An arginine in a loop, set between a glycine and a leucine-proline pair, was the most distinctive residue of this site on the archaeal DNA-binding protein MJ0691. The binder was a nanobody of 114 residues.

Target sequence: MDVEEIKRKKLLELQKKLAEQQQQEEALLEAEMQKRALLRKILTPEARERLERIRLARPEFAEAVEVQLIQLAQLGRLPIPLSDEDFKALLERISALTKRKREIKIVRK

Starting nanobody: QVQLQESGGGLVQAGGSLRLSCAASGSSIEDMWAGWYRQAPGKQREFVAISTGDLRLYAGSVKGRFTISRDNAKNTVYLQMNSLEPEDTAVYYCNVFDDVNDYWGQGTQVTVSA

Numbering runs sequentially along each chain, with no antibody scheme. Nothing was measured in the lab: the structures and the effect of each mutation all came from computation.

That arginine, the target's Arg77, began among the binder's Tyr37, Phe47, Ile50 and Phe97, with a salt bridge to Asp102 of CDR3. A nearby target helix presented Asp86, Ala89, Leu90 and Arg93, mainly to CDR2. Each variant was built on and compared with the reference, the best design up to that point.

## Variant 1

With T52I+L57Y+Y58K, predicted binding went down sharply. In CDR2, Thr52 had hydrogen-bonded to the target's Arg93, Leu57 had rested against Pro79 and Asp86, and Tyr58 had grazed Pro79. Isoleucine lacks threonine's hydroxyl, and tyrosine may have crowded position 57, but the variant could not be placed reliably, so the cause stayed open.

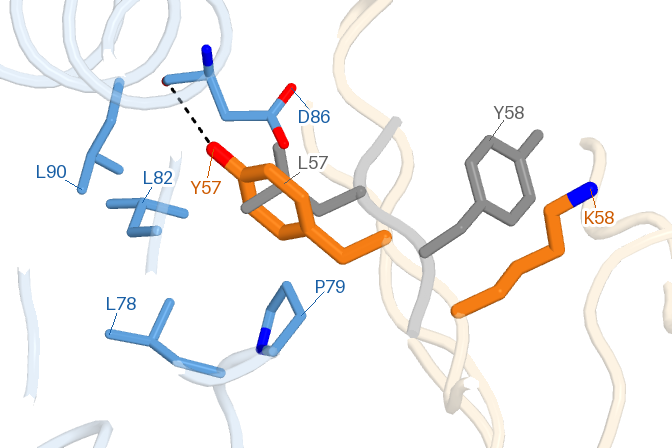
L57Y+Y58K near the target's Pro79 and Asp86, with old side chains gray, new ones orange and target residues blue. In every panel, a dashed line is a polar contact in that particular model; the description keeps to bonds found in a majority of the models.

## Variant 2

For the F97W variant, binding to the target probably stayed about the same. Phe97 in CDR3 had touched the target's Leu72 and Arg77, while tryptophan kept only Arg77. Either ring can lie against an arginine, which may explain the tolerance. The starting design remained the reference.

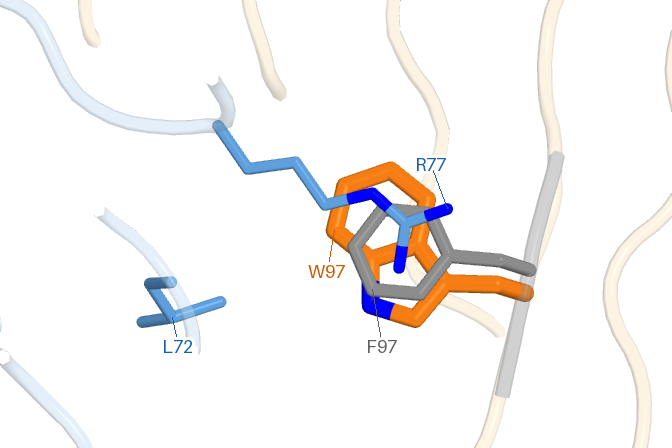
F97W beside the target's Leu72 and Arg77.

## Variant 3

T52H+N95E+F97W greatly increased the binder's predicted affinity. His52 gave up threonine's hydrogen bond but lay against the target's Arg93 and reached Leu97. In CDR3, Asn95 had only brushed Arg77, whereas Glu95 formed a salt bridge with it, and Trp97 again lay alongside. The binder's Trp33 exchanged target Leu72 for Leu90, and its Asp99 paired with Lys101.

Since F97W alone had been neutral, the longer reach at 52 and the charge at 95 were the likelier contributors, though neither was isolated. All three mutations were carried into the new reference.

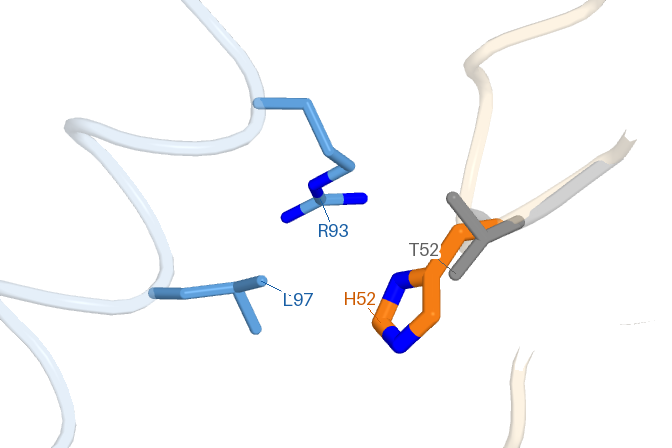
T52H beside the target's Arg93 and Leu97.

## Variant 4

W97Y likely made the binder neither tighter nor looser than the reference. Tyrosine lay against the target's Arg77 as tryptophan had, again suggesting that the choice of aromatic ring mattered little. Trp97 stayed.

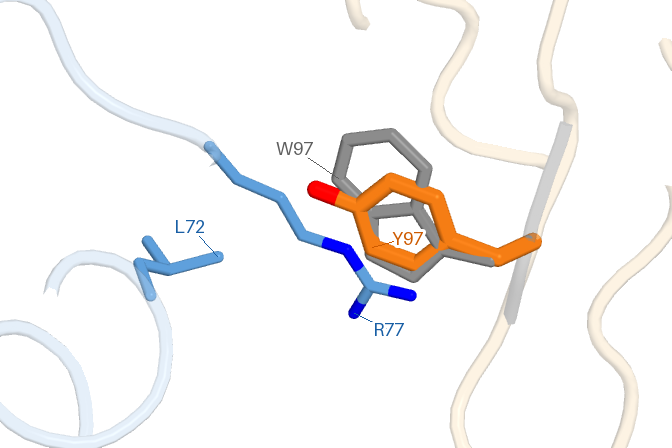
W97Y near the target's Leu72 and Arg77.

## Variant 5

The predicted effect of D54T+Y58D+D99E on binding was strongly unfavorable. The binder's Asp54 and Tyr58 had only skimmed the target's Arg93 and Pro79, respectively, and Asp99 had paired with Lys101. No dependable complex emerged. Those light contacts, and a charge preserved at 99, did not explain so large a loss.

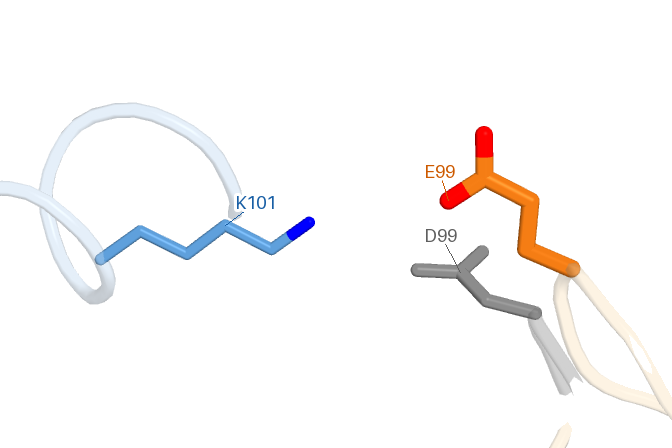
D99E near the target's Lys101, with the variant laid onto the reference's pose.

## Variant 6

With L57W+A59L+W97E, computed binding fell steeply. The binder's Leu57 had met the target's Pro79 and Asp86, Ala59 had grazed Pro79, and Trp97 had flanked Arg77. The new arrangement was uncertain. Added bulk in CDR2 may not have fitted, or glutamate may have been a poor substitute for a ring despite its complementary charge.

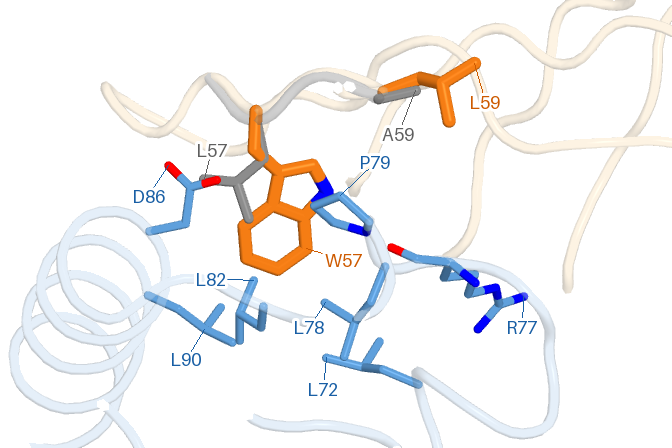
L57W+A59L near the target's Pro79 and Asp86, overlaid on the reference's pose.

## Variant 7

For the D54S+L55F+Y58R variant, binding probably deteriorated. In CDR2, Phe55 kept leucine's contacts with the target's Ala89, Leu90 and Arg93, and Arg58 grazed Pro79 as tyrosine had. Ser54 lost aspartate's faint contact with Arg93, and the binder's Trp33 lost Leu90. The larger ring may have disturbed the fit, or the more positive loop may have suited Arg93 less well.

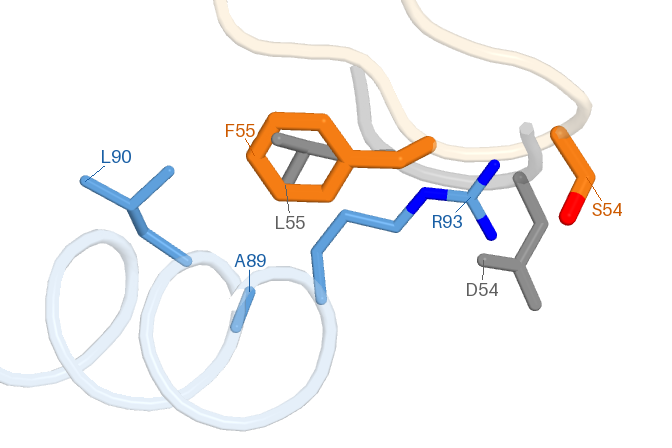
L55F+D54S beside the target's Ala89, Leu90 and Arg93.

## Variant 8

L57P alone greatly decreased the binder's predicted affinity. Leucine had spanned the target's Pro79 and Asp86, and with proline no credible binding arrangement was found. Proline shortens the side chain and removes a backbone hydrogen-bond donor, so it may have both weakened the contact and distorted CDR2.

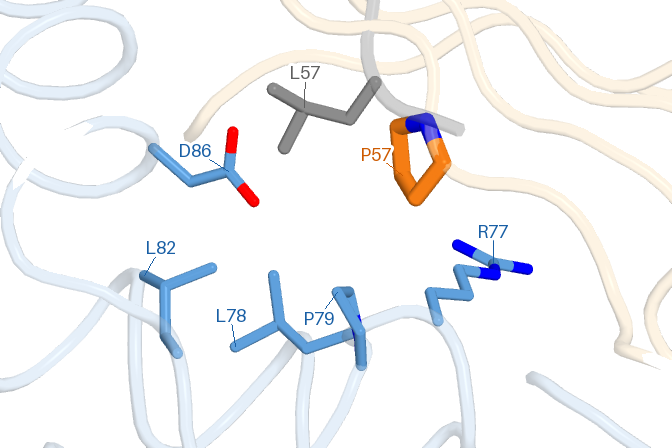
L57P near the target's Pro79, Leu82 and Asp86.

## Variant 9

H52D likely made the binder looser than the reference. Aspartate stayed against the target's Arg93 and gained a salt bridge with it, but no longer reached Leu97, and the binder's Trp33 lost Leu90. The charge pair apparently did not repay the lost contact with those leucines.

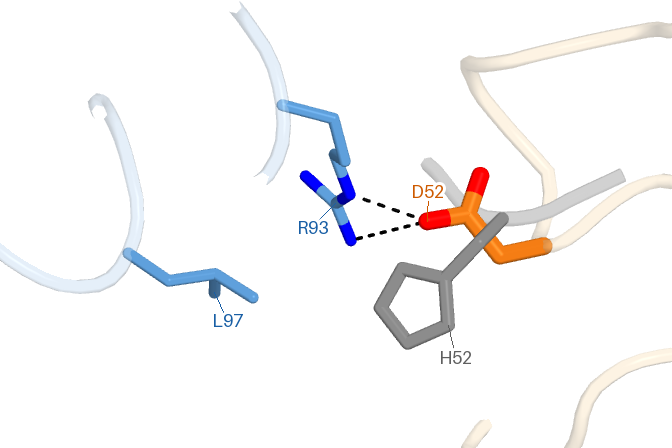
H52D beside the target's Arg93 and Leu97.

## Variant 10

The computed effect of H52D+D99N+V100I on binding was unfavorable. Asp52 again paired with the target's Arg93, while contacts with Leu97 and Leu90 were lost as before. In CDR3, Asn99 gave up the salt bridge to Lys101, and position 100 had no lasting contact as valine or isoleucine. The loss resembled that from H52D alone, suggesting that the Lys101 bridge added little in this setting.

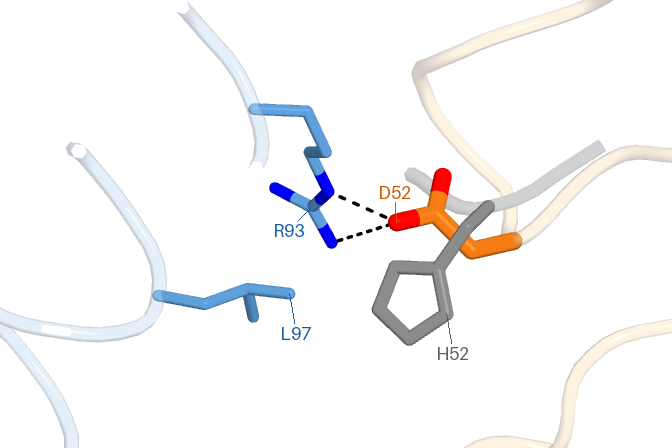
H52D in this variant, with the target's Arg93 and Leu97.

## Variant 11

With I50V+L55I+A59L, predicted binding dropped a long way. In CDR2, the shorter Val50 only brushed the target's Arg77, where isoleucine had fitted closely. Ile55 kept Leu90 and Arg93 but lost Ala89, and Leu59 grazed Pro79 as alanine had. The binder's His52 lost Leu97, although Trp97 gained Leu72. Small changes in hydrophobic shape seemed to loosen both the loop and helix contacts, but no single mutation could be blamed.

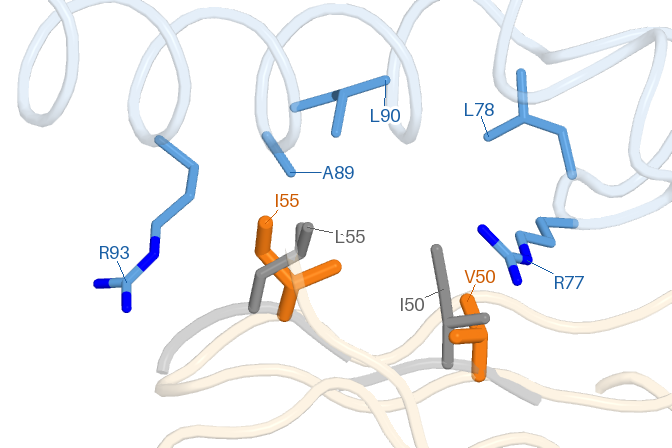
L55I+I50V near the target's Arg77, Ala89, Leu90 and Arg93.

## Variant 12

For the W33N+L55P+D102R variant, binding probably deteriorated severely. Trp33 in CDR1 and Leu55 in CDR2 had both covered the target's Leu90 and Arg93, while the binder's Asp102 had paired with Arg77. The complex could not be modelled with confidence. Losing hydrophobic cover and bringing a positive charge toward Arg77 were both plausible causes.

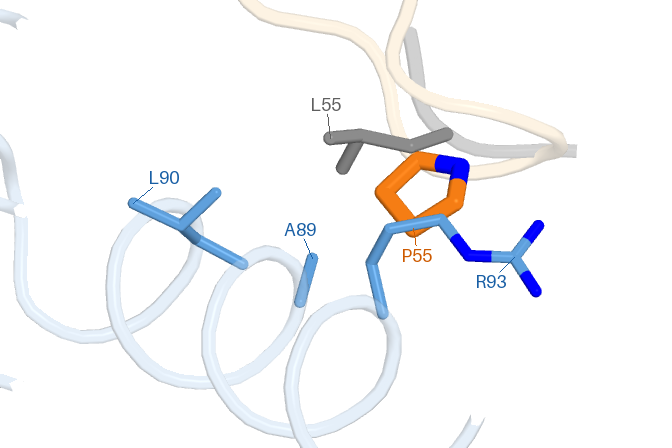
L55P near the target's Ala89, Leu90 and Arg93, overlaid on the reference's pose.

## Variant 13

S28T+M32Y+H52L sharply decreased the binder's predicted affinity. Neither CDR1 position held a steady target contact before or after. Leu52 kept the target's Arg93 but missed Leu97, and the binder's Asp99 lost Lys101. Hydrophobicity at 52 did not appear to replace histidine's ring, though the CDR1 mutations could also have reshaped their loop.

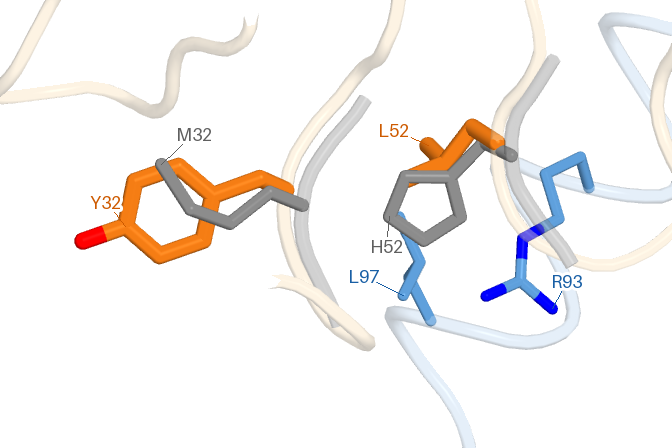
H52L+M32Y, shown with the target's Arg93 and Leu97.

## Variant 14

H52Y+D54A+D102Y likely made the binder far looser than the reference. His52 had lain against the target's Arg93 and Leu97, Asp54 had skimmed Arg93, and Asp102 had paired with Arg77. No trustworthy complex was obtained. Removing acids near both arginines may have been costly, or tyrosine may have been too large at 52.

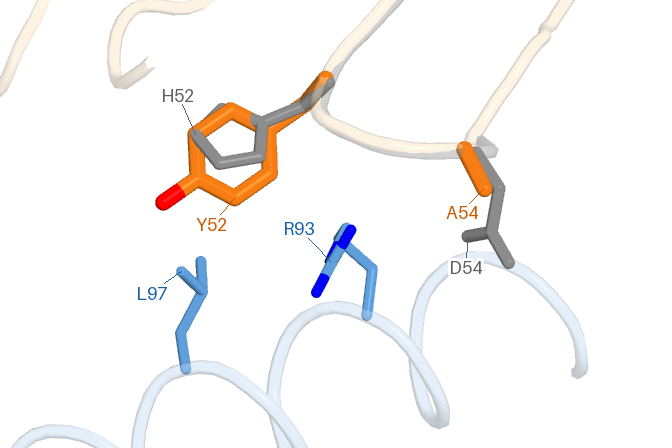
H52Y+D54A near the target's Arg93 and Leu97, laid onto the reference's pose.

## Variant 15

The modelled effect of W33F+H52D+G53E on binding was strongly unfavorable. The binder's Trp33, His52 and, lightly, Gly53 had all touched the target's Arg93, with Trp33 also meeting Leu90 and His52 meeting Leu97. The variant's placement was unresolved. It fared worse than H52D alone, so the smaller ring at 33 or the loss of a flexible glycine probably added to the cost.

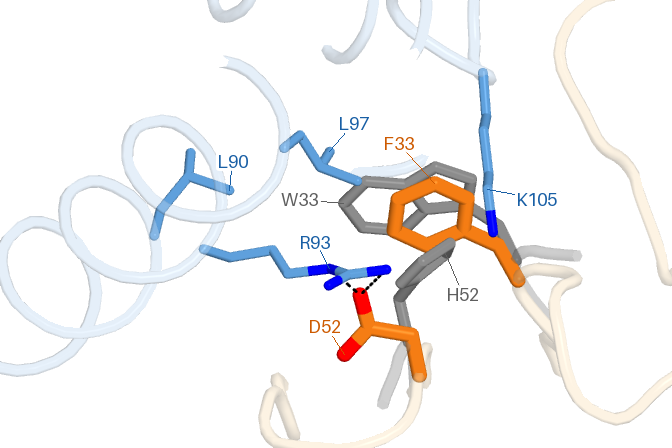
W33F+H52D near the target's Leu90, Arg93 and Leu97.

## Variant 16

With D102E, predicted binding went up. The binder's position 102 formed a salt bridge with the target's Arg77 both before and after, so the contacts alone did not explain the gain. Glutamate's extra methylene may have allowed a more comfortable geometry. This variant became the reference.

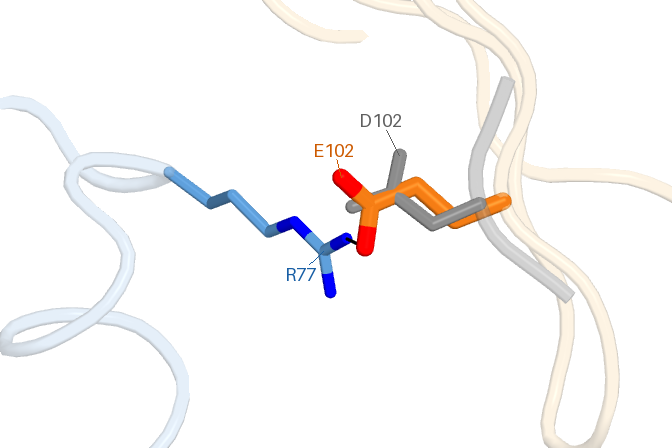
D102E beside the target's Arg77.

## What the predictions favored

The best design was variant 16, carrying T52H+N95E+F97W+D102E. It was predicted to bind far better than the start, with a confidently modelled interface.

Final nanobody: QVQLQESGGGLVQAGGSLRLSCAASGSSIEDMWAGWYRQAPGKQREFVAISHGDLRLYAGSVKGRFTISRDNAKNTVYLQMNSLEPEDTAVYYCEVWDDVNEYWGQGTQVTVSA

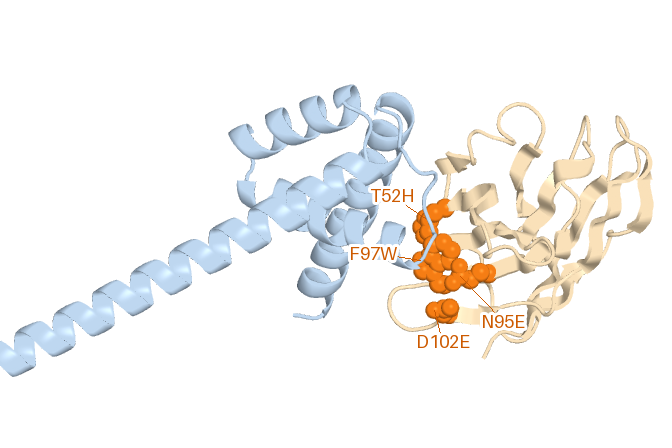
The final complex, with the target pale blue, the binder pale orange and side chains that differ from the start as orange spheres.

At the target's Arg77, the predictions favored acids combined with close nonpolar contact. The binder supplied Glu95 and Glu102 for charge, and Phe47, Ile50 and an aromatic at 97 for enclosure. Tryptophan at 97 performed about like phenylalanine or tyrosine where each pair was compared.

Along the target's helix, shape seemed to matter more than added charge. The binder's His52 spanned Arg93 and Leu97, Trp33 and Leu55 covered Leu90 and Arg93, and Leu57 linked Pro79 with Asp86. Its Lys63 and Asp31 paired with the target's Asp86 and Arg100, although neither was tested by mutation.

The clearest things to avoid in the binder were proline at 57 and aspartate at 52, each unfavorable alone. Large aromatics at 57, replacements at 33, 50, 55 or 58, and loss of the acid at 102 appeared only in combinations, but all of those were predicted to weaken binding.